Researcher: The target is a response regulator from Mucilaginibacter, possibly just one domain of it: MIANPLNVLLIDDDFLNNYISTKFIQRYFTNSNITSCLNGKIAIDLLADNKAKQPEFNYDYIFLDLNMPVMNGWEFLDQYTFLKIDPTVKSNLFLLTSSIHKDDVSKASKYPLIKEFITKPLYSEKIMEIFNVAQLSDSN

The starting binder is an antibody Fv: VH: QVQLVQSGAEVAKPGTSVKLSCKASGYTFTRHYMQWVKQRPGQGLEWIGTIDILSDYAGYAQKFQGKATLTADKSSKTVYMHLSSLASEDSAVYYCARDDEGNLGSLEYWGQGTSVTVSS VL: DIVMTQSHLSMSTSLGDPVSITCKASQDIDKFLAWYQQKPGQSPRRLIYSASNRDIGVPDRFTGSGAGTDFTFTISSVQAEDLAVYYCQQHMNFQVTFGGGTKLEIK

Modelled complex:
Amino acid sequence: MIANPLNVLLIDDDFLNNYISTKFIQRYFTNSNITSCLNGKIAIDLLADNKAKQPEFNYDYIFLDLNMPVMNGWEFLDQYTFLKIDPTVKSNLFLLTSSIHKDDVSKASKYPLIKEFITKPLYSEKIMEIFNVAQLSDSN
Amino acid sequence: QVQLVQSGAEVAKPGTSVKLSCKASGYTFTRHYMQWVKQRPGQGLEWIGTIDILSDYAGYAQKFQGKATLTADKSSKTVYMHLSSLASEDSAVYYCARDDEGNLGSLEYWGQGTSVTVSS
Amino acid sequence: DIVMTQSHLSMSTSLGDPVSITCKASQDIDKFLAWYQQKPGQSPRRLIYSASNRDIGVPDRFTGSGAGTDFTFTISSVQAEDLAVYYCQQHMNFQVTFGGGTKLEIK
Repeated sequence: MIANPLNVLLIDDDFLNNYISTKFIQRYFTNSNITSCLNGKIAIDLLADNKAKQPEFNYDYIFLDLNMPVMNGWEFLDQYTFLKIDPTVKSNLFLLTSSIHKDDVSKASKYPLIKEFITKPLYSEKIMEIFNVAQLSDSN
Repeated sequence: QVQLVQSGAEVAKPGTSVKLSCKASGYTFTRHYMQWVKQRPGQGLEWIGTIDILSDYAGYAQKFQGKATLTADKSSKTVYMHLSSLASEDSAVYYCARDDEGNLGSLEYWGQGTSVTVSS
Repeated sequence: DIVMTQSHLSMSTSLGDPVSITCKASQDIDKFLAWYQQKPGQSPRRLIYSASNRDIGVPDRFTGSGAGTDFTFTISSVQAEDLAVYYCQQHMNFQVTFGGGTKLEIK
């Protein structure tokens, strides 16, 4: 059976965090294409370039860290919306944080594109929950 | 065809340094990690460090901190390893090996190795 | 550092016999374990990744199993060309480590 590759974007300023998340995603999805960005600016530039050059492409999942230098997660979300990167909300966007705070939860309610808060690190238990391992063939 | 071609054998005096190279071809250079592995004569394999070509992030085994430095030249598709303050225990074969993008950390392709001999 | 221990430095076997090589991790590494074969005078070659997945072109007689801390590499019927040193490698963390190697000799 041939399945479409799972396209994942990790946006986190911690290189080792992205590395570990990549390994655990690959453990459950051997046919995956994982891209990591070390800040929101790099990520937004990548997404804008994709929109211009490959408008049919979208990531299936985006994992976004809130606390990053250059462009934090909130600033990224504002640019993502303003530039209409995903106007039909084809991507499943999740927020990553070291701990979940009331102020962050309240602020996130203003962004309907956010699927869920996830406490770092992203590892097998949460990956199985999010990706529903039983759907490895992408219910196509 | 993926190829990793390493620089030729080195003979060096104690206390000097050497810079080894590993030229990659046949794949997108920036999409993979490059690891370096040491093997002394008659001994096992020992991880030195890994460099992410895209971000230039490099990390090393504790015993090679300060001994080895990994760099990459994207235009020539070449990874370099600089070994400093050479001593007799640095006499070994040094391999570069490309990480498996789909199975990070495992080593899918290996260079032919470069022999370094430290002698007075 | 995660220490990888291969309990036997060498093993002797007869052609056609099965042989198993073990590898133990000092902590849980899930299934992030690879096996390499190094024949005399050659670079290492990966045979198994993620504990049990054979690389393309690796004969079916080579298998890997295990998870967590205890791993096994098996050659179901040893052939002359299998004379080599076999290394396990944990690749769970960015800092990877190799086992000490097990030399397979043929009687």

Where does it sit?

Modeller: On a helical face running from F15 to R27, beside a strand from S32 to C37. Those are target residues; binder residues carry HC or LC, for heavy or light chain, numbered sequentially along each. All structures and outcomes here come from computation, not experiment.

Researcher: HC D52 rests against F15, HC G102 grazes Q26, and LC F94 packs against F15, L16 and Y19. Does HC D52->R/HC G102->P/LC F94->H sacrifice binding strength?

Modeller: Yes, predicted strength drops sharply, and no reliable pose emerges. A more polar histidine may suit that hydrophobic patch poorly, but the other changes could equally be responsible.

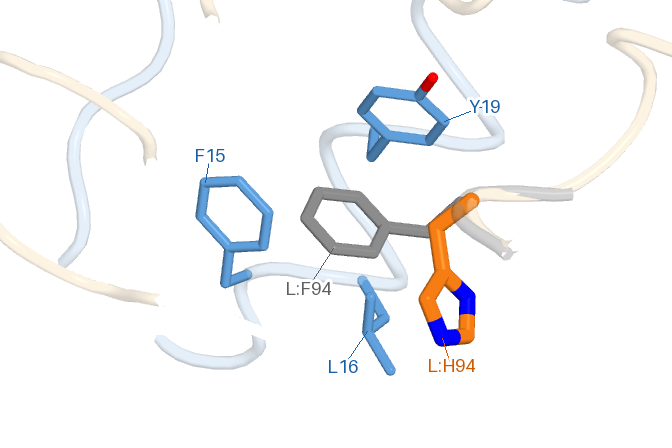
LC F94->H beside F15, L16 and Y19, with old side chains gray, new ones orange and target residues blue. These views use one predicted model apiece and draw its polar contacts as dashes; only those that persist from model to model count as bonds in the text.

Researcher: HC Y33 shares F15 and Y19 with LC F94. What does HC Y33->F/LC F94->L do to predicted affinity?

Modeller: It falls far below the starting design's, with no dependable pose. Both replacements are hydrophobic, so the patch may also need a particular shape or the tyrosine's hydroxyl.

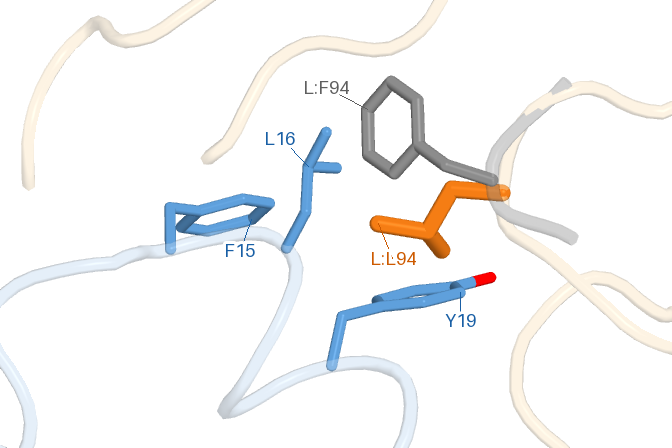
LC F94->L beside F15, L16 and Y19.

Researcher: HC L104 lies against Y19, T22 and K23, and its backbone hydrogen-bonds to K23. True or false: changing it along with the tyrosine and glycine just discussed, as HC Y33->I/HC G102->H/HC L104->T, costs binding.

Modeller: True, much predicted binding is lost, and the placement is uncertain. Removing an aromatic ring and shortening the leucine probably leaves less to cover Y19.

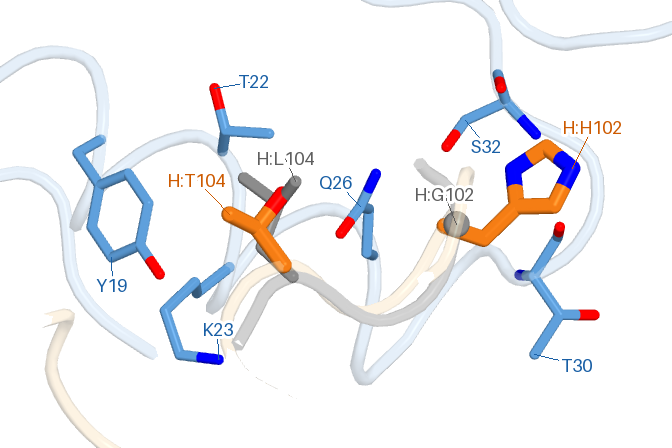
HC L104->T and HC G102->H near Y19, T22, K23 and Q26.

Researcher: HC G105 only brushes Y19, where HC Y33 packs. Does HC Y33->L/HC G105->D give the target a stronger partner?

Modeller: No, a far weaker one is predicted, without a trustworthy pose. Either losing the ring or crowding a charge beside Y19 could explain it.

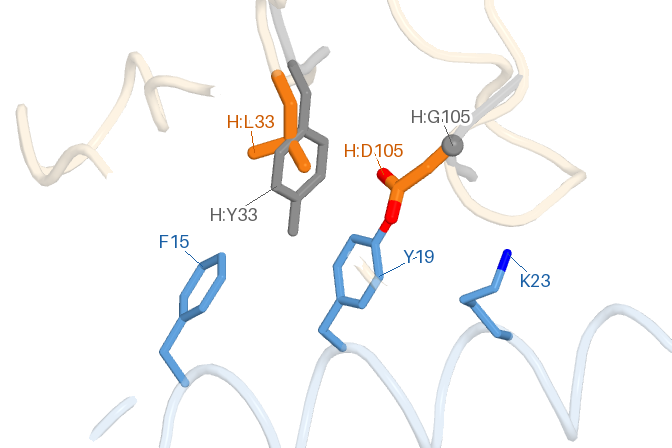
HC Y33->L and HC G105->D near F15, Y19 and K23.

Researcher: HC G102 has just that faint contact with Q26. Does HC G102->R sacrifice strength?

Modeller: No, predicted strength improves, making this the best design so far. The arginine hydrogen-bonds to N33, although HC Y57 stops packing on L16. Its long side chain apparently reaches a polar partner on the strand that glycine cannot.

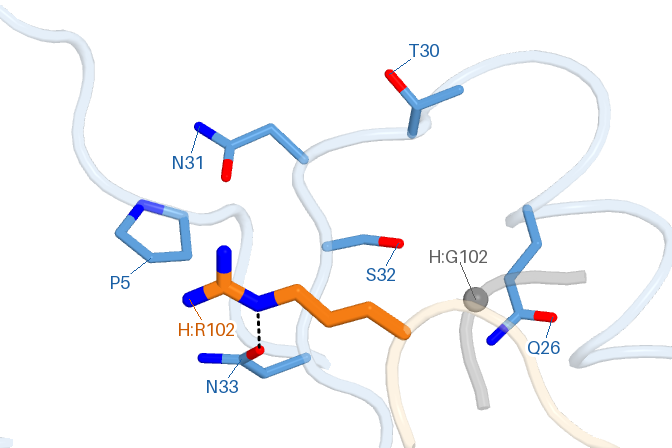
HC G102->R near Q26, N31, S32 and N33.

Researcher: LC D30 forms a salt bridge with R27. How does predicted affinity respond to LC D30->L?

Modeller: It falls steeply, so the change is dropped. The leucine hardly reaches F24 or R27. In this setting, it seems to give up the charge pairing without gaining packing in return.

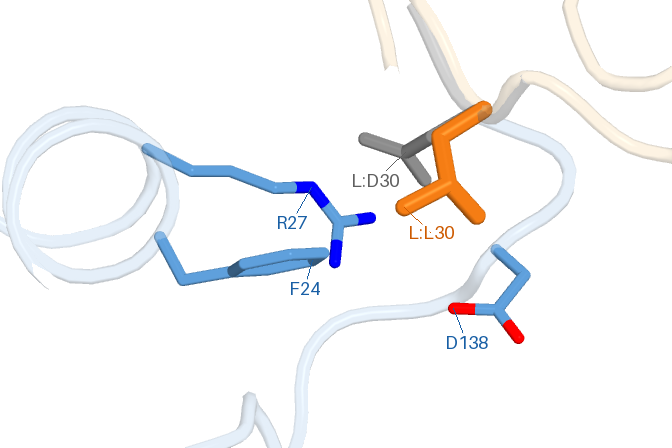
LC D30->L beside F24 and R27.

Researcher: HC R102 bonds to N33, HC N103 skims Q26, and the backbone of LC H91 bonds to K23. True or false: HC R102->N/HC N103->L/LC H91->V costs binding.

Modeller: True, the predicted loss is large and the pose unresolved. Asparagine may be too short to reach N33, though the accompanying changes obscure the cause.

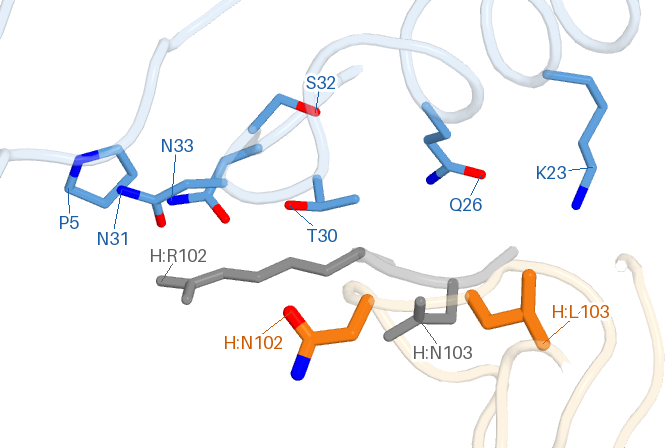
HC R102->N and HC N103->L near K23, Q26 and N33.

Researcher: HC R31 has no consistent target contact, and HC L54 just grazes S36. Does HC R31->F/HC L54->G make a stronger partner than the best design so far?

Modeller: No, a weaker one is predicted. Neither new residue holds a contact, while LC H91 picks up a side-chain hydrogen bond to K23. The contacts don't explain the decline.

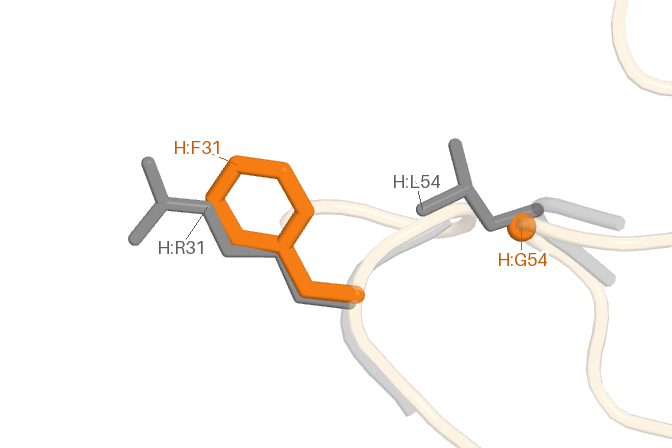
HC L54->G and HC R31->F, with no target residue close enough to draw.

Researcher: HC R31 lacks a steady partner, HC D52 lies against F15, and HC S55 against L38. Does HC R31->F/HC D52->Y/HC S55->G sacrifice strength?

Modeller: No, predicted strength improves, and all three changes carry forward. HC F31 packs on L46. HC Y52 packs on F15 and S36 and hydrogen-bonds to the S36 backbone, while HC G55 barely meets L38. HC R102 adds a bond to N31, and the LC H91 side chain bonds to K23. Tyrosine plausibly suits a spot where an aromatic ring adjoins exposed backbone, but no change can be credited separately.

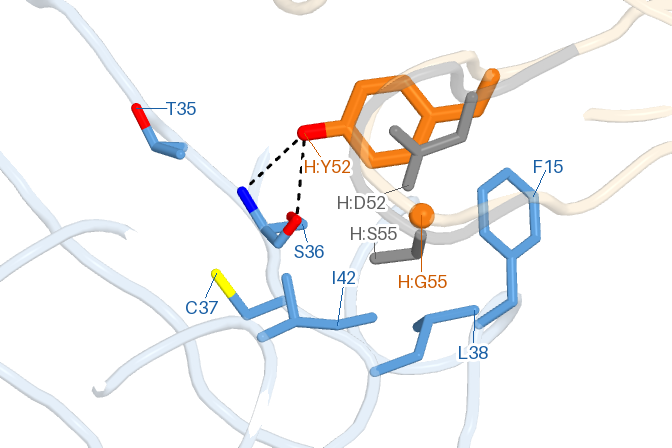
HC D52->Y and HC S55->G near F15, S36 and L38.

Researcher: HC L54 now packs on I42, and LC H91 holds K23 through both backbone and side chain. What happens to predicted affinity with HC L54->W/LC H91->Y?

Modeller: It falls a long way. The tryptophan spreads over C37, I42 and L46, and HC F31 reaches T35. But LC Y91 keeps only the backbone bond to K23, and LC D30 stops packing on R27. The extra bulk may unsettle the light chain's fit against the helix.

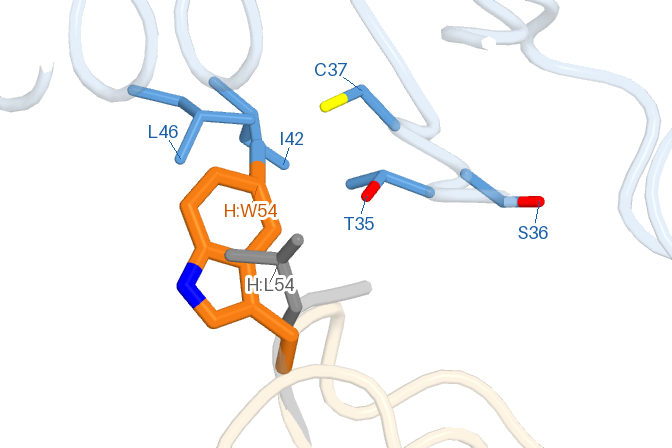
HC L54->W near C37, I42 and L46.

Researcher: HC Y52 engages F15 and S36, and HC N103 brushes K23 and Q26. HC L104 covers Y19 and T22, with backbone bonds to K23 and Q26. True or false: HC Y52->H/HC N103->H/HC L104->M costs binding.

Modeller: True, predicted binding suffers badly, and no pose is convincing. Histidine lacks tyrosine's reach, and flexible methionine may seat less firmly, but neither is tested alone.

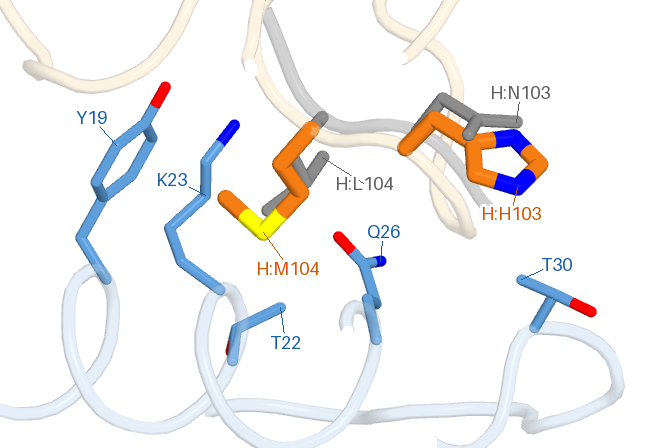
HC L104->M and HC N103->H near Y19, T22, K23 and Q26.

Researcher: HC G55 skims L38, LC F32 lies against K23 and R27, and LC F94 against F15, L16 and Y19. Does HC G55->H/LC F32->L/LC F94->Y give a stronger partner?

Modeller: No, the prediction is much weaker, with no settled pose. Leucine may offer the long lysine and arginine side chains less surface than a flat ring, and the added hydroxyl may fit the hydrophobic patch poorly.

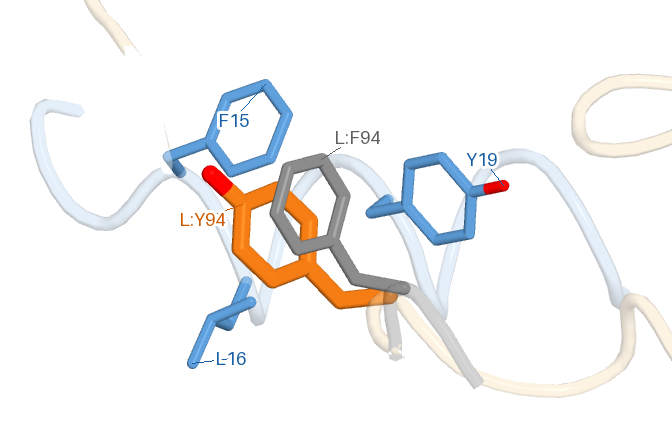
LC F94->Y beside F15, L16 and Y19.

Researcher: HC L104 still covers Y19 and T22, and LC D30 packs and pairs with R27. Does HC L104->I/LC D30->L sacrifice strength?

Modeller: No, predicted strength improves, so this becomes the best design so far. HC I104 keeps the backbone bonds and extends its packing to K23, while LC L30 packs on F24 and R27. The HC N103 backbone gains a bond to Q26, and HC Y57 lets go of L38.

LC D30->L fared badly alone in an earlier design. The isoleucine or the intervening changes may position the helix so that packing can replace the salt bridge.

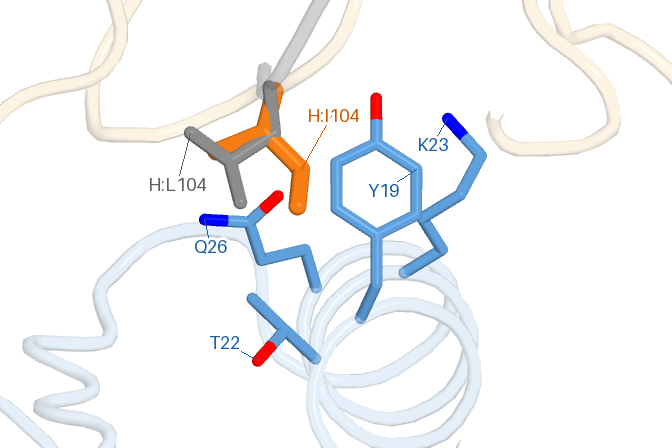
HC L104->I near Y19, T22, K23 and Q26.

Researcher: HC R102 bonds to N31 and N33, LC H91 bonds to K23, and LC F94 sits on its hydrophobic patch. How does predicted affinity change with HC R102->S/LC H91->K/LC F94->L?

Modeller: It falls heavily, leaving no credible pose. Serine is probably too short for the asparagines, lysine could repel K23, and leucine removes a ring. Any of these might contribute.

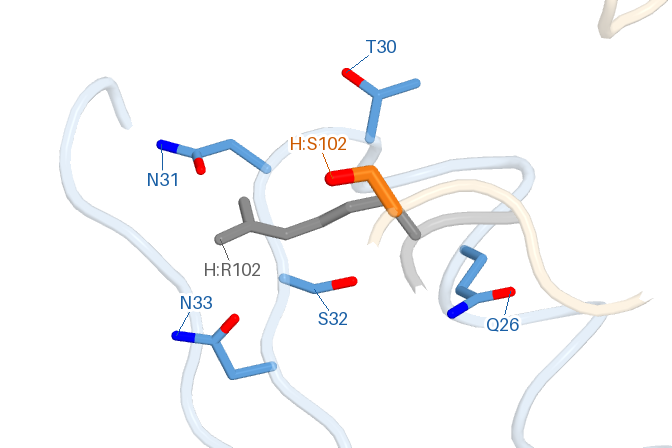
HC R102->S near Q26, N31 and N33.

Researcher: HC G55 grazes L38, and LC N93 lightly touches Y19, I20 and K23, next to LC F94 on its patch. True or false: HC G55->K/LC N93->D/LC F94->M costs binding.

Modeller: True, a great deal in the prediction, and the pose is uncertain. New charges beside L38 and I20 may be unwelcome, or methionine may not match the ring's shape.

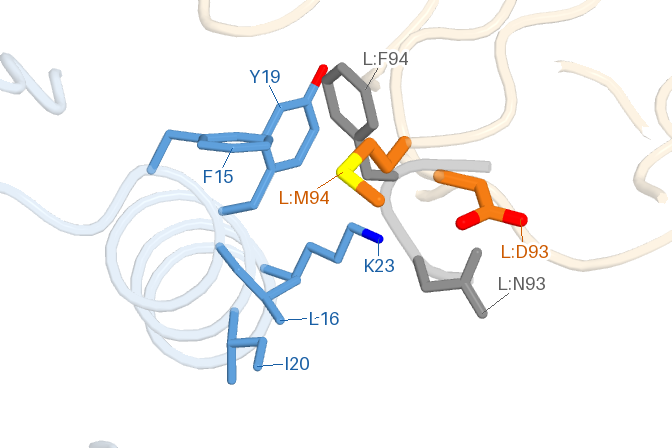
LC F94->M and LC N93->D near F15, L16, Y19, I20 and K23.

Researcher: HC I104 packs on Y19, T22 and K23, with backbone bonds to K23 and Q26. Does HC I104->V make a stronger partner?

Modeller: No, a weaker one is predicted. Valine keeps those bonds but loses the K23 packing, and HC N103 loses its backbone bond to Q26. HC Y57 regains L38 and LC H91 adds a backbone bond to Y19, evidently without compensating. Isoleucine's extra carbon seems to fill useful space.

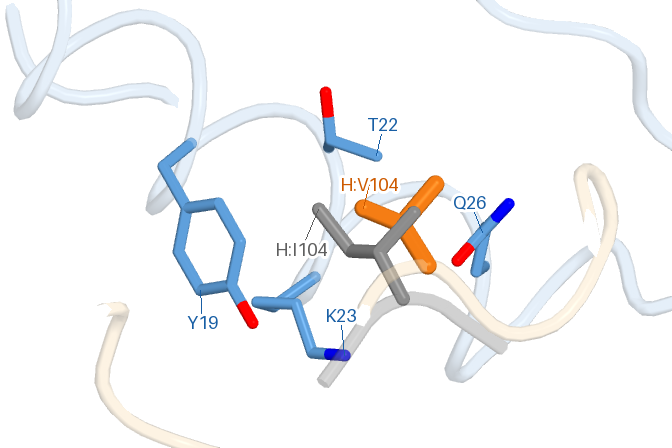
HC I104->V near Y19, T22, K23 and Q26.

Researcher: Which design comes out best overall?

Modeller: The one carrying HC R31->F/HC D52->Y/HC S55->G/HC G102->R/HC L104->I/LC D30->L. Its predicted binding is far better than the start's, and its modelled interface is confident: VH: QVQLVQSGAEVAKPGTSVKLSCKASGYTFTFHYMQWVKQRPGQGLEWIGTIYILGDYAGYAQKFQGKATLTADKSSKTVYMHLSSLASEDSAVYYCARDDERNIGSLEYWGQGTSVTVSS VL: DIVMTQSHLSMSTSLGDPVSITCKASQDILKFLAWYQQKPGQSPRRLIYSASNRDIGVPDRFTGSGAGTDFTFTISSVQAEDLAVYYCQQHMNFQVTFGGGTKLEIK

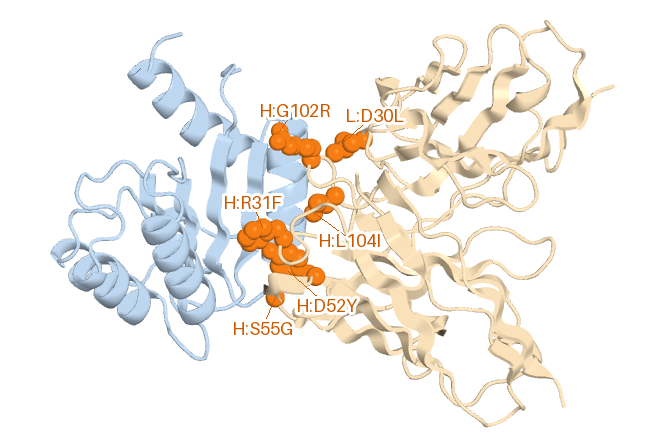
The final complex, with the target pale blue, the binder pale orange and side chains that differ from the start as orange spheres.

Researcher: So what does this target want from a binder?

Modeller: The predictions favor aromatic rings around F15, L16 and Y19, supplied by HC Y33, HC Y52, HC Y57 and LC F94. Along the helix, they favor isoleucine at HC 104, backbone bonds from that loop to K23 and Q26, LC H91 bonding to K23, and LC F32 against K23 and R27. At the edges, they favor a long hydrogen-bond donor at HC 102 for N31 and N33, with hydrophobic HC F31 and HC L54 against L46 and I42.

They argue against shortening HC I104, or giving up the LC D30 salt bridge unless the replacement packs on F24 and R27. Every variant replacing HC Y33, LC H91 or LC F94 fares far worse in the predictions. Those always include other changes, so the individual blame is uncertain, but the cautious choice is to keep them.